Q: The target is the PD-(D/E)XK endonuclease-like domain-containing protein from Coraliomargarita sinensis.
Target sequence: MYAFMNVTAAAKLLSEQADLDLQWPETLPQAIYAINVPDVPSGDPLELGEDFHACLEAHLGGRWVSKDHYYSCSAVAEILRDLGLETKNFSTEVPVKRGHLVGKADIVAQDTEKKPWVVEIKTTQGRYALAPSTAEFCQLALYAGLMDKPDANLACIRINFKIGKVSVFIAQEKTAVLKIMNSVTPNFIEAA
Starting binder: MDTIEQIGDLTVERKGGILVVRKPNGIAILLSKKFTEDDYEFFVESFEYQLENTPFKSEEAKERAEQAYDLLKIAYKILKESQ

Predicted complex (target, then binder):
């Protein structure tokens, strides 16, 4: 059995390293959307998030989605289209494995100008549209680095099940991606 | 129709369903063309909360966040005047 670390766990460790000085970069927050989403479900945050990710994958693949998540999934699909990320140009639940790091990116895509995108979908029941946390940023940046796309647009789409809105935050941070890759390469990639 | 124009030192781009307002230093606000006054109030409240409660790594980081907050107000005004 190989010892692997999940990208999410690695991102959390990176976010706790003060010498990397990583933070969601350009502007805080960069709000693109607040689309009202009627009939949002309530419940346990973990189960709600897992259910939403499964429904979103089905919806983006043209399959049936429960009415509990239909409007939220439709809002995400509309956002992706408005960003120029048409279904023919993206993949969902993309496995990423490099050295001892393993993960599954929610969405990997190119826009109409062939610029690479890494998109993560987060669910929340929080009161505010907060910028991505340092760990969430590190996760996006780490996926971009592991896929050799350090100039990718990094996007966090956040569905708020308390307020019934969907928000998007976008950044480009080549320097931070390269810092992260320099940090993980000796211990997680080359040591493998 | 996609357009790019200058309003003072701001670059205003309209592309698909999105308005982008960008300062020369790269700070930008992107709004859906469907962005409502209720959405605006939500984002203003969120910006104010985050400005007050974020442990910014530097004074420069805080100033950039404040500029983004100011730009949200300008971007929303531009959006409303376009409708």
């Amino acid at each position: 059995m190989y010892a692997f670390m999940n990208v999410t766990a690695a991102a959390k460790l990176l976010s706790e390293q003060a010498d990397l000085d990583l933070q969601w970069p350009e502007t805080l927050p960069q709000a693109i959307y607040a689309i009202n989403v009627p009939d949002v479900p309530s419940g346990d945050p973990l189960e709600l998030g897992e259910d939403f990710h499964a429904c979103l994958e089905a919806h983006l693949g043209g399959r049936w989605v429960s009415k509990d998540h239909y409007y939220s999934c439709s809002a995400v699909a509309e956002i992706l289209r408005d960003l120029g990320l048409e279904t023919k140009n993206f993949s969902t639940e993309v496995p990423v494995k490099r050295g001892h790091l393993v993960g599954k990116a929610d969405i990997v895509a190119q826009d109409t100008e062939k610029k690479p995108w890494v998109v993560e979908i987060k669910t929340t029941q929080g009161r505010y549209a907060l910028a991505p946390s340092t760990a969430e940023f590190c996760q996006l940046a780490l996926y971009a680095g592991l896929m050799d796309k350090p100039d990718a647009n990094l996007a966090c789409i956040r569905i708020n099940f308390k307020i019934g809105k969907v928000s998007v935050f976008i950044a480009q941070e080549k320097t931070a991606v390269l810092k992260i890759m320099n940090s993980v390469t000796p211990n997680f990639i080359e040591a493998a | 129709m996609d357009t790019i124009e200058q309003i003072g030192d701001l670059t205003v781009e309209r592309k698909g369903g999105i308005l982008v307002v960008r300062k020369p230093n790269g700070i930008a606000i992107l709004l859906s063309k469907k962005f409502t006054e209720d959405d605006y109030e939500f984002f203003v409240e969120s910006f104010e909360y985050q400005l007050e409660n974020t442990p910014f790594k530097s004074e420069e980081a805080k100033e950039r966040a404040e500029q983004a907050y100011d730009l949200l107000k300008i971007a929303y005004k531009i959006l409303k005047e376009s409708q």
Every structure and every verdict on binding here is computed; nothing has been measured. The first candidate is K34Y/F43I/F47L/A68E. Lys34 is in a loop, Phe43 and Phe47 are on helix 1, and Ala68 is on helix 2. Compare it with the working design: which is predicted to bind the target more tightly?

A: The working design, by a large predicted margin, so it stays. Its Lys34 forms a salt bridge with the target's Glu78, Phe43 packs against the target's Tyr33, Ala34, Ala129 and Ser167, and Phe47 packs on Pro29. Ala68 is only marginally in contact. The candidate can't be placed with confidence, so its new contacts are unreadable. Tyr34 can't keep the salt bridge, which may contribute, but four changes came together.

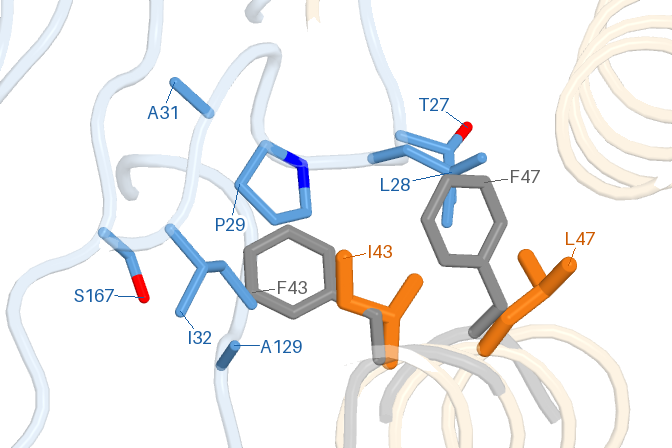
Close-up of F43I and F47L, with old side chains in gray, new ones in orange and target residues, including Leu28, Pro29, Ile32 and Ala129, in blue. Only one of the repeated predictions is pictured each time, with dashes for its possible hydrogen bonds; the text goes by what most predictions agree on, which may be fewer bonds.

Q: Next is F42G/F43L, two neighbors on helix 1. Is it likely to gain or lose affinity for the target?

A: Lose, and heavily, according to the prediction; the working design is kept. Phe42 lies against the target's Tyr128, Ala129, Ile163 and Lys165, beside the surface Phe43 covers. Glycine has no side chain to cover that patch, a plausible reason for the drop. No reliable pose shows what Leu43 does, so its share is unknown.

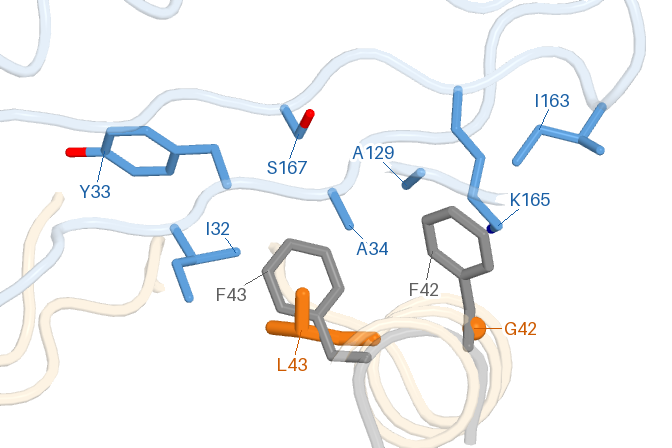
Close-up of F43L and F42G near the target's Ile32, Tyr33, Ala129, Ile163 and Lys165.

Q: Now L31Y/D38G/E45Y/S46I, with Leu31 on strand 4 and the rest on helix 1. Should it bind worse than the working design?

A: Yes, far worse by the prediction, and it is dropped. Asp38 has a salt bridge with the target's Lys165, and Glu45 has one with Arg127 while packing on Tyr128. Ser46 packs on Tyr128 and Ala129 and hydrogen-bonds to Ala129's backbone. Leu31 adds little. The new pose is too uncertain to read, but removing two negative charges that face positive target residues is a likely cost.

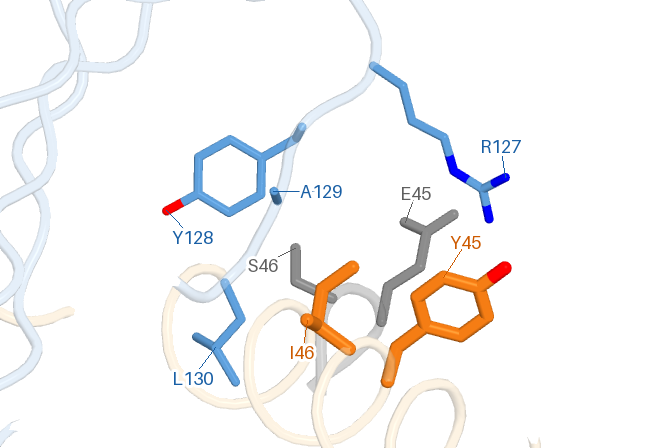
Close-up of S46I and E45Y near the target's Arg127, Tyr128, Ala129 and Leu130.

Q: The next candidate is L30Y/T36A: Leu30 on strand 4, Thr36 in a loop. Which is predicted to bind more tightly, this or the working design?

A: Neither; they come out about equal, and the working design stays. Residue 30 keeps its backbone-to-backbone hydrogen bond with the target's Ile32, while Tyr30 also packs on Ala31 and Ile170. Thr36 had only a marginal contact with Asn36, which Ala36 loses. The added packing evidently brings no predicted gain, and the contacts don't say why.

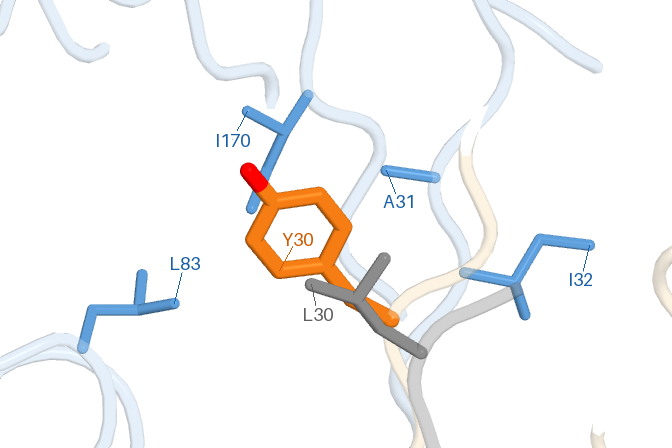
Close-up of L30Y near the target's Ala31, Ile32, Leu83 and Ile170.

Q: Take A28L/E45K, on strand 4 and helix 1. Is affinity likely to rise or fall?

A: Likely neither; it is predicted to hold, and the working design is retained. Ala28 only grazes the target's Gln30, whereas Leu28 packs on Ala31. Lys45 still packs on Tyr128 but gives up Glu45's salt bridge with Arg127, as expected when both residues are positive. The new packing may offset that loss, though the pair can't be separated.

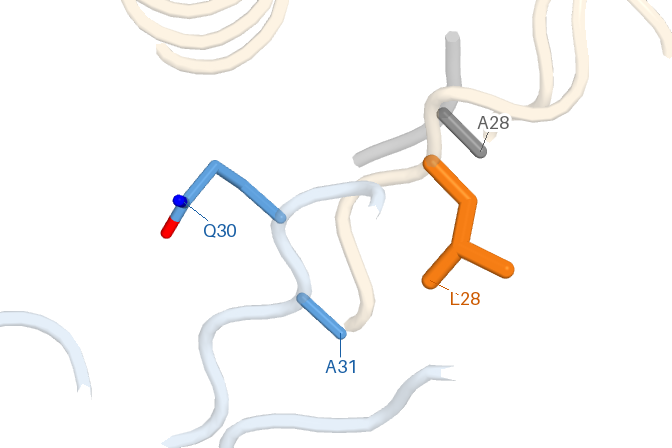
Close-up of A28L near the target's Gln30 and Ala31.

Q: Consider L31F/Q50H, on strand 4 and helix 1. Should this candidate bind the target worse than the working design?

A: Yes, the prediction has it worse, so it isn't adopted. Gln50 packs on the target's Leu28 and Leu130 and hydrogen-bonds to Ala131's backbone; His50 holds no steady contact. Phe31 loses Leu31's slight touch on Ile32, and Leu30's backbone hydrogen bond to Ile32 goes too. Histidine's different shape may not reach what glutamine reached.

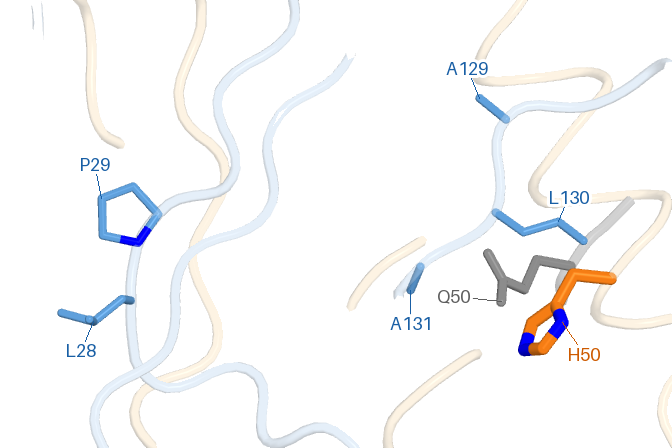
Close-up of Q50H near the target's Leu28, Pro29, Ala129, Leu130 and Ala131.

Q: Then S32L/D39Y/Y49F/A65M: Ser32 on strand 4, Asp39 and Tyr49 on helix 1, Ala65 on helix 2. How does it compare with the working design?

A: The working design is predicted to bind much more tightly and remains in place. Its Ser32 packs on the target's Tyr33, Asp39 packs on Ala34 and pairs with Lys165, and Tyr49 packs on Tyr128 and Leu130. Ala65 is peripheral, near Leu28. The candidate has no trustworthy pose. Tyr39 lacks the negative charge to pair with Lys165, one possible cause among four changes.

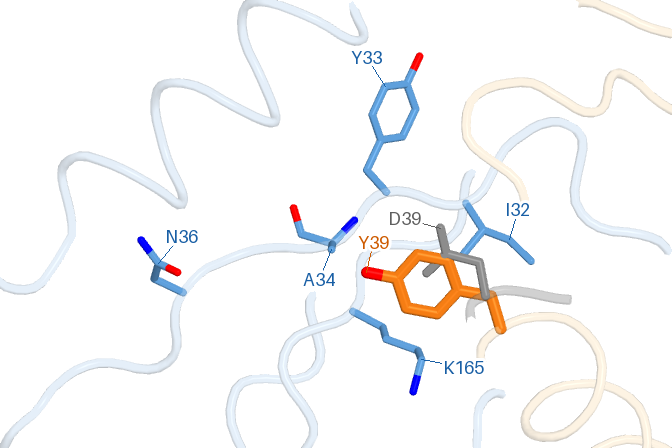
Close-up of D39Y near the target's Ile32, Tyr33, Ala34, Asn36 and Lys165.

Q: What about F43W/R64H, on helix 1 and helix 2: likely to gain or lose affinity?

A: Likely neither; predicted affinity is about the same, and the working design doesn't change. Trp43 keeps the packing on the target's Ala34, Ala129 and Ser167, swapping Tyr33 for Ile32 and Phe169. Residue 64 is marginal either way. One large aromatic replacing another probably explains the small effect.

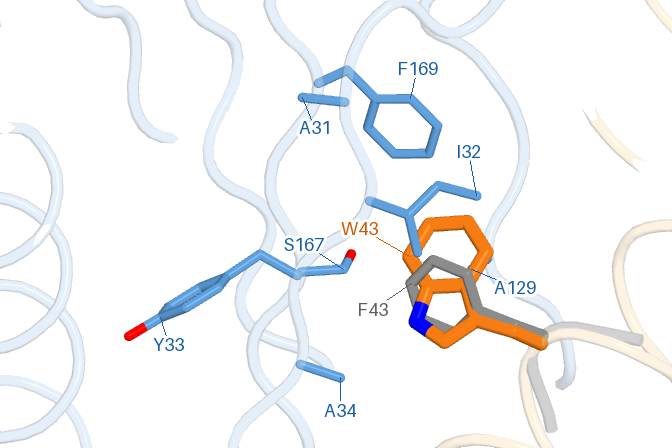
Close-up of F43W near the target's Ile32, Tyr33, Ala34, Ala129 and Phe169.

Q: Next, I27V/F42W, on strand 4 and helix 1. Should it bind worse than the working design?

A: No, it is predicted to bind better, and it becomes the working design. Trp42 keeps all of Phe42's packing, extends it to the target's Asn160 and Ser167, and adds a hydrogen bond to Arg127's backbone. Residue 27 makes only faint contacts before and after. The larger aromatic surface is the likelier source of the gain, though the two changes weren't tested apart.

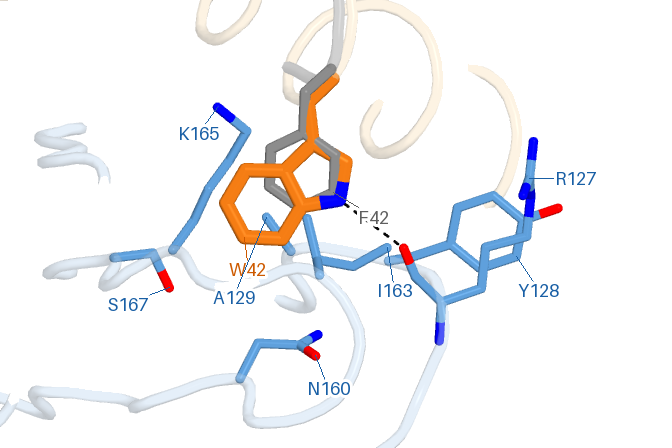
Close-up of F42W near the target's Arg127, Tyr128, Ala129, Ile163 and Lys165.

Q: On that new working design, try G26V/I29R, both on strand 4. Which is predicted to bind more tightly?

A: The working design, by a wide margin, and it is kept. Ile29 packs on the target's Ile32. Arg29 packs on Ala31 instead and gains a backbone hydrogen bond with Ile32, but packing by Leu30, Ser32 and Phe35 is lost. A charged side chain probably suits this greasy spot poorly. Val26 loses a faint touch on Pro29.

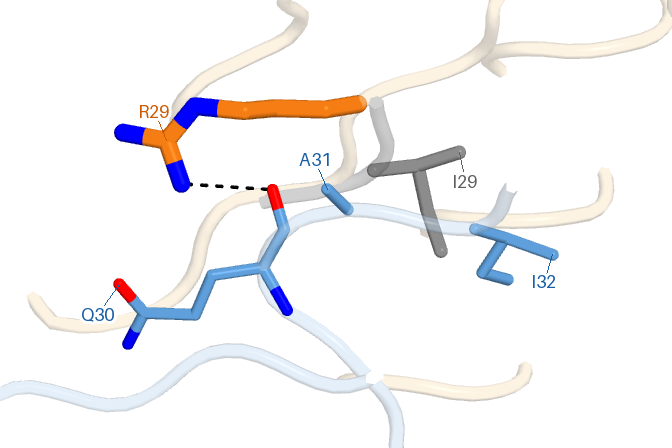
Close-up of I29R near the target's Gln30, Ala31 and Ile32.

Q: Now L30A/F47L/P55D/F56G, on strand 4, helix 1 and, for the last two, a loop. Is affinity likely to go up or down?

A: Down sharply, the prediction says, so the working design stands. Leu30 packs on the target's Ala31 and shares a backbone hydrogen bond with Ile32; Ala30 merely grazes Gln30 and Ala31. Phe47 packs on Ile32, but Leu47 finds no steady contact. Pro55 and Phe56 only brushed Gln23. Lost greasy bulk at 30 and 47 is a reasonable explanation, without showing which matters more.

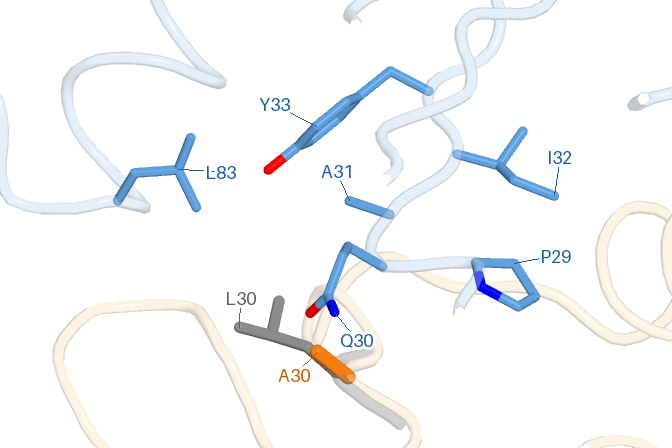
Close-up of L30A near the target's Pro29, Gln30, Ala31, Ile32 and Leu83.

Q: The next is K34N/D39E/S46W/A61K: a loop, two helix 1 positions and helix 2. Should it bind worse than the working design?

A: Yes, far worse by the prediction, and it is set aside. Lys34 pairs with the target's Glu78, Asp39 with Lys165, and Ser46 hydrogen-bonds to Ala129's backbone, while Ala61 packs on Glu26. No confident pose emerges for the replacements. Asn34 loses the positive charge facing Glu78, and Trp46 may be too bulky where serine fits, but the blame can't be divided.

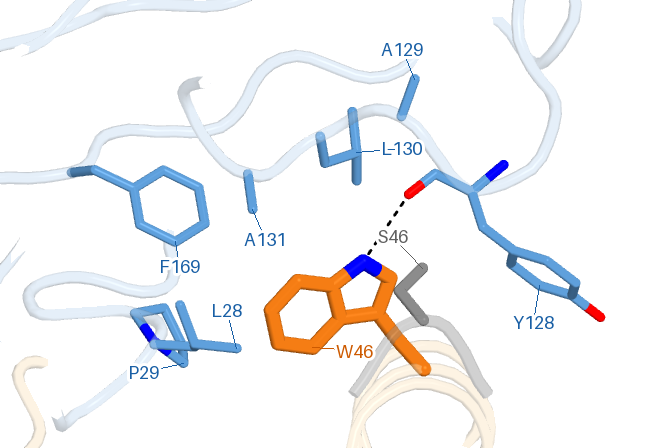
Close-up of S46W near the target's Leu28, Tyr128, Ala129, Leu130 and Phe169.

Q: Compare K15R/A28R, on strands 2 and 4, with the working design. Which should bind more tightly?

A: The working design, according to the prediction, so it carries on. Lys15 has a salt bridge with the target's Glu113; Arg15 makes no steady contact, even though it is also positive. Arg28 stays as marginal as Ala28, near Pro29 and Gln30. Gln50's hydrogen bond to Ala129's backbone also disappears. The contacts show what is lost, not which change causes it.

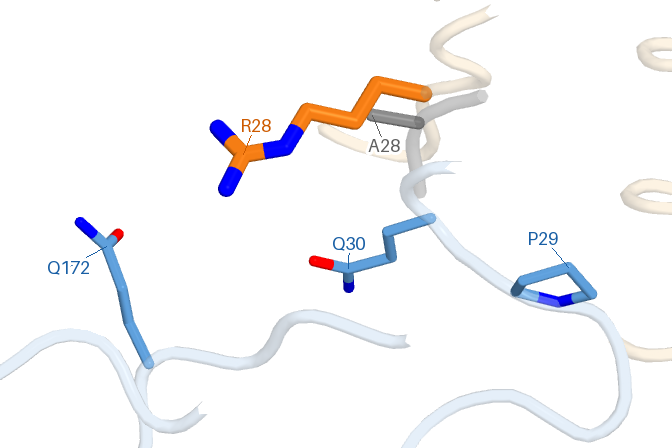
Close-up of A28R near the target's Pro29, Gln30 and Gln172.

Q: Then G17N/L30I/S32P/F43L: a loop, two strand 4 positions and helix 1. Likely to gain or lose affinity?

A: Likely to gain, by the prediction, and it becomes the working design. Asn17 adds a hydrogen bond to the target's Asp82 where glycine had no steady contact. Ile30 and Pro32 keep their predecessors' contacts. Leu43 packs on Ile32 and Ala34 only, fewer partners than Phe43 had. The new hydrogen bond may help, but no single change can claim the gain.

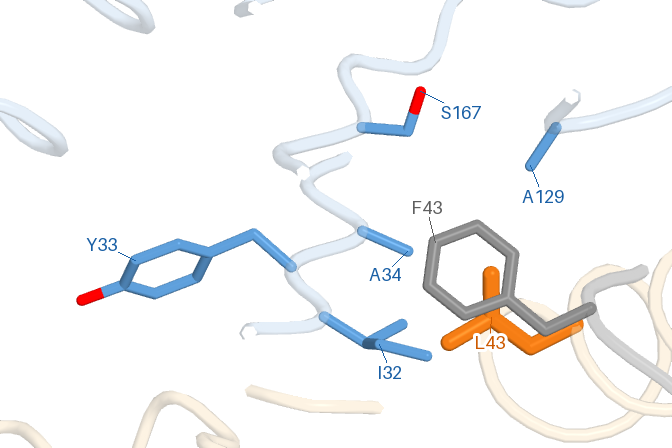
Close-up of F43L near the target's Ile32, Tyr33, Ala34, Ala129 and Ser167.

Q: From there, I30Q/Y49D, on strand 4 and helix 1. Should it bind worse than the working design?

A: Yes, much worse is the prediction, and it is rejected. Ile30 packs on the target's Ala31 and has the backbone hydrogen bond with Ile32; Gln30 loses both and packs on the target's own Gln30. Asp49 still packs on Tyr128 but not Leu130. Polar or charged side chains probably suit these greasy contacts badly.

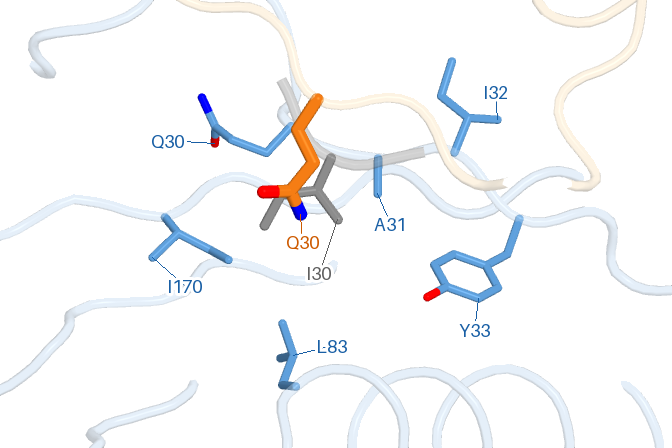
Close-up of I30Q near the target's Gln30, Ala31, Ile32, Leu83 and Ile170.

Q: And A28S/P32S/D38E/Y49E, two changes on strand 4 and two on helix 1: which is predicted to bind more tightly?

A: The working design, by a large margin, so it is unchanged. Ser28 gains a hydrogen bond to the backbone of the target's Gln30, Ser32 still packs on Tyr33, and Glu38 keeps the salt bridge with Lys165. Glu49, however, loses Tyr49's packing on Leu130. A negative charge beside that greasy residue is a plausible problem, though not an isolated one.

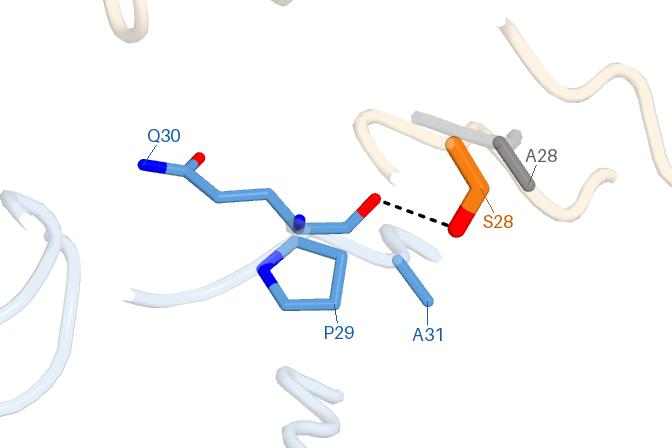
Close-up of A28S near the target's Pro29, Gln30 and Ala31.

Q: Which design is best overall?

A: The one carrying I27V/F42W and G17N/L30I/S32P/F43L, predicted to bind far better than the start.
Final design: MDTIEQIGDLTVERKGNILVVRKPNGVAIILPKKFTEDDYEWLVESFEYQLENTPFKSEEAKERAEQAYDLLKIAYKILKESQ

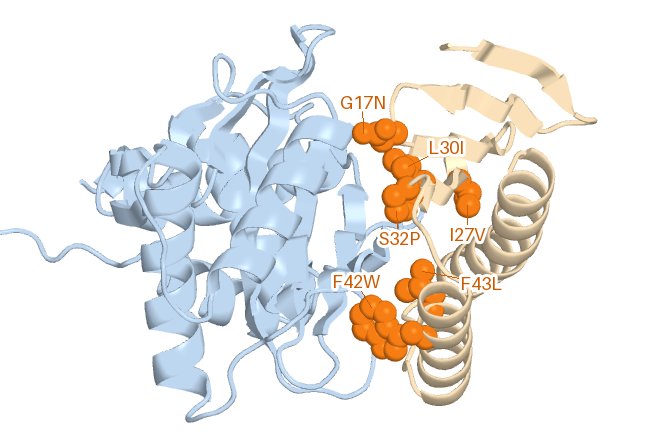
The whole final complex, with the target in pale blue, the binder in pale orange and the side chains that differ from the start as orange spheres.

Q: So what does this target want from a binder?

A: The predictions favor a large aromatic at 42, ideally tryptophan, against the target's Tyr128, Ala129, Ile163 and Lys165. Position 43 accepts phenylalanine, tryptophan or, in the final setting, leucine. On strand 4, keep 29 and 30 greasy: leucine, isoleucine and tyrosine all serve at 30, while alanine and glutamine appear only in failing sets.

Charge should complement the target: acids at 38 and 39 for Lys165, lysine at 34 for Glu78. Glu45 pairs with Arg127, yet lysine there is tolerated alongside A28L. Keep Gln50 and Ser46 for their hydrogen bonds to the target's backbone, and Tyr49 for its packing on Tyr128 and Leu130.

Avoid glycine at 42, arginine at 29, acids at 49 and bulky replacements for Ser46. Most of these warnings come from combined changes, so they are leanings, not isolated effects.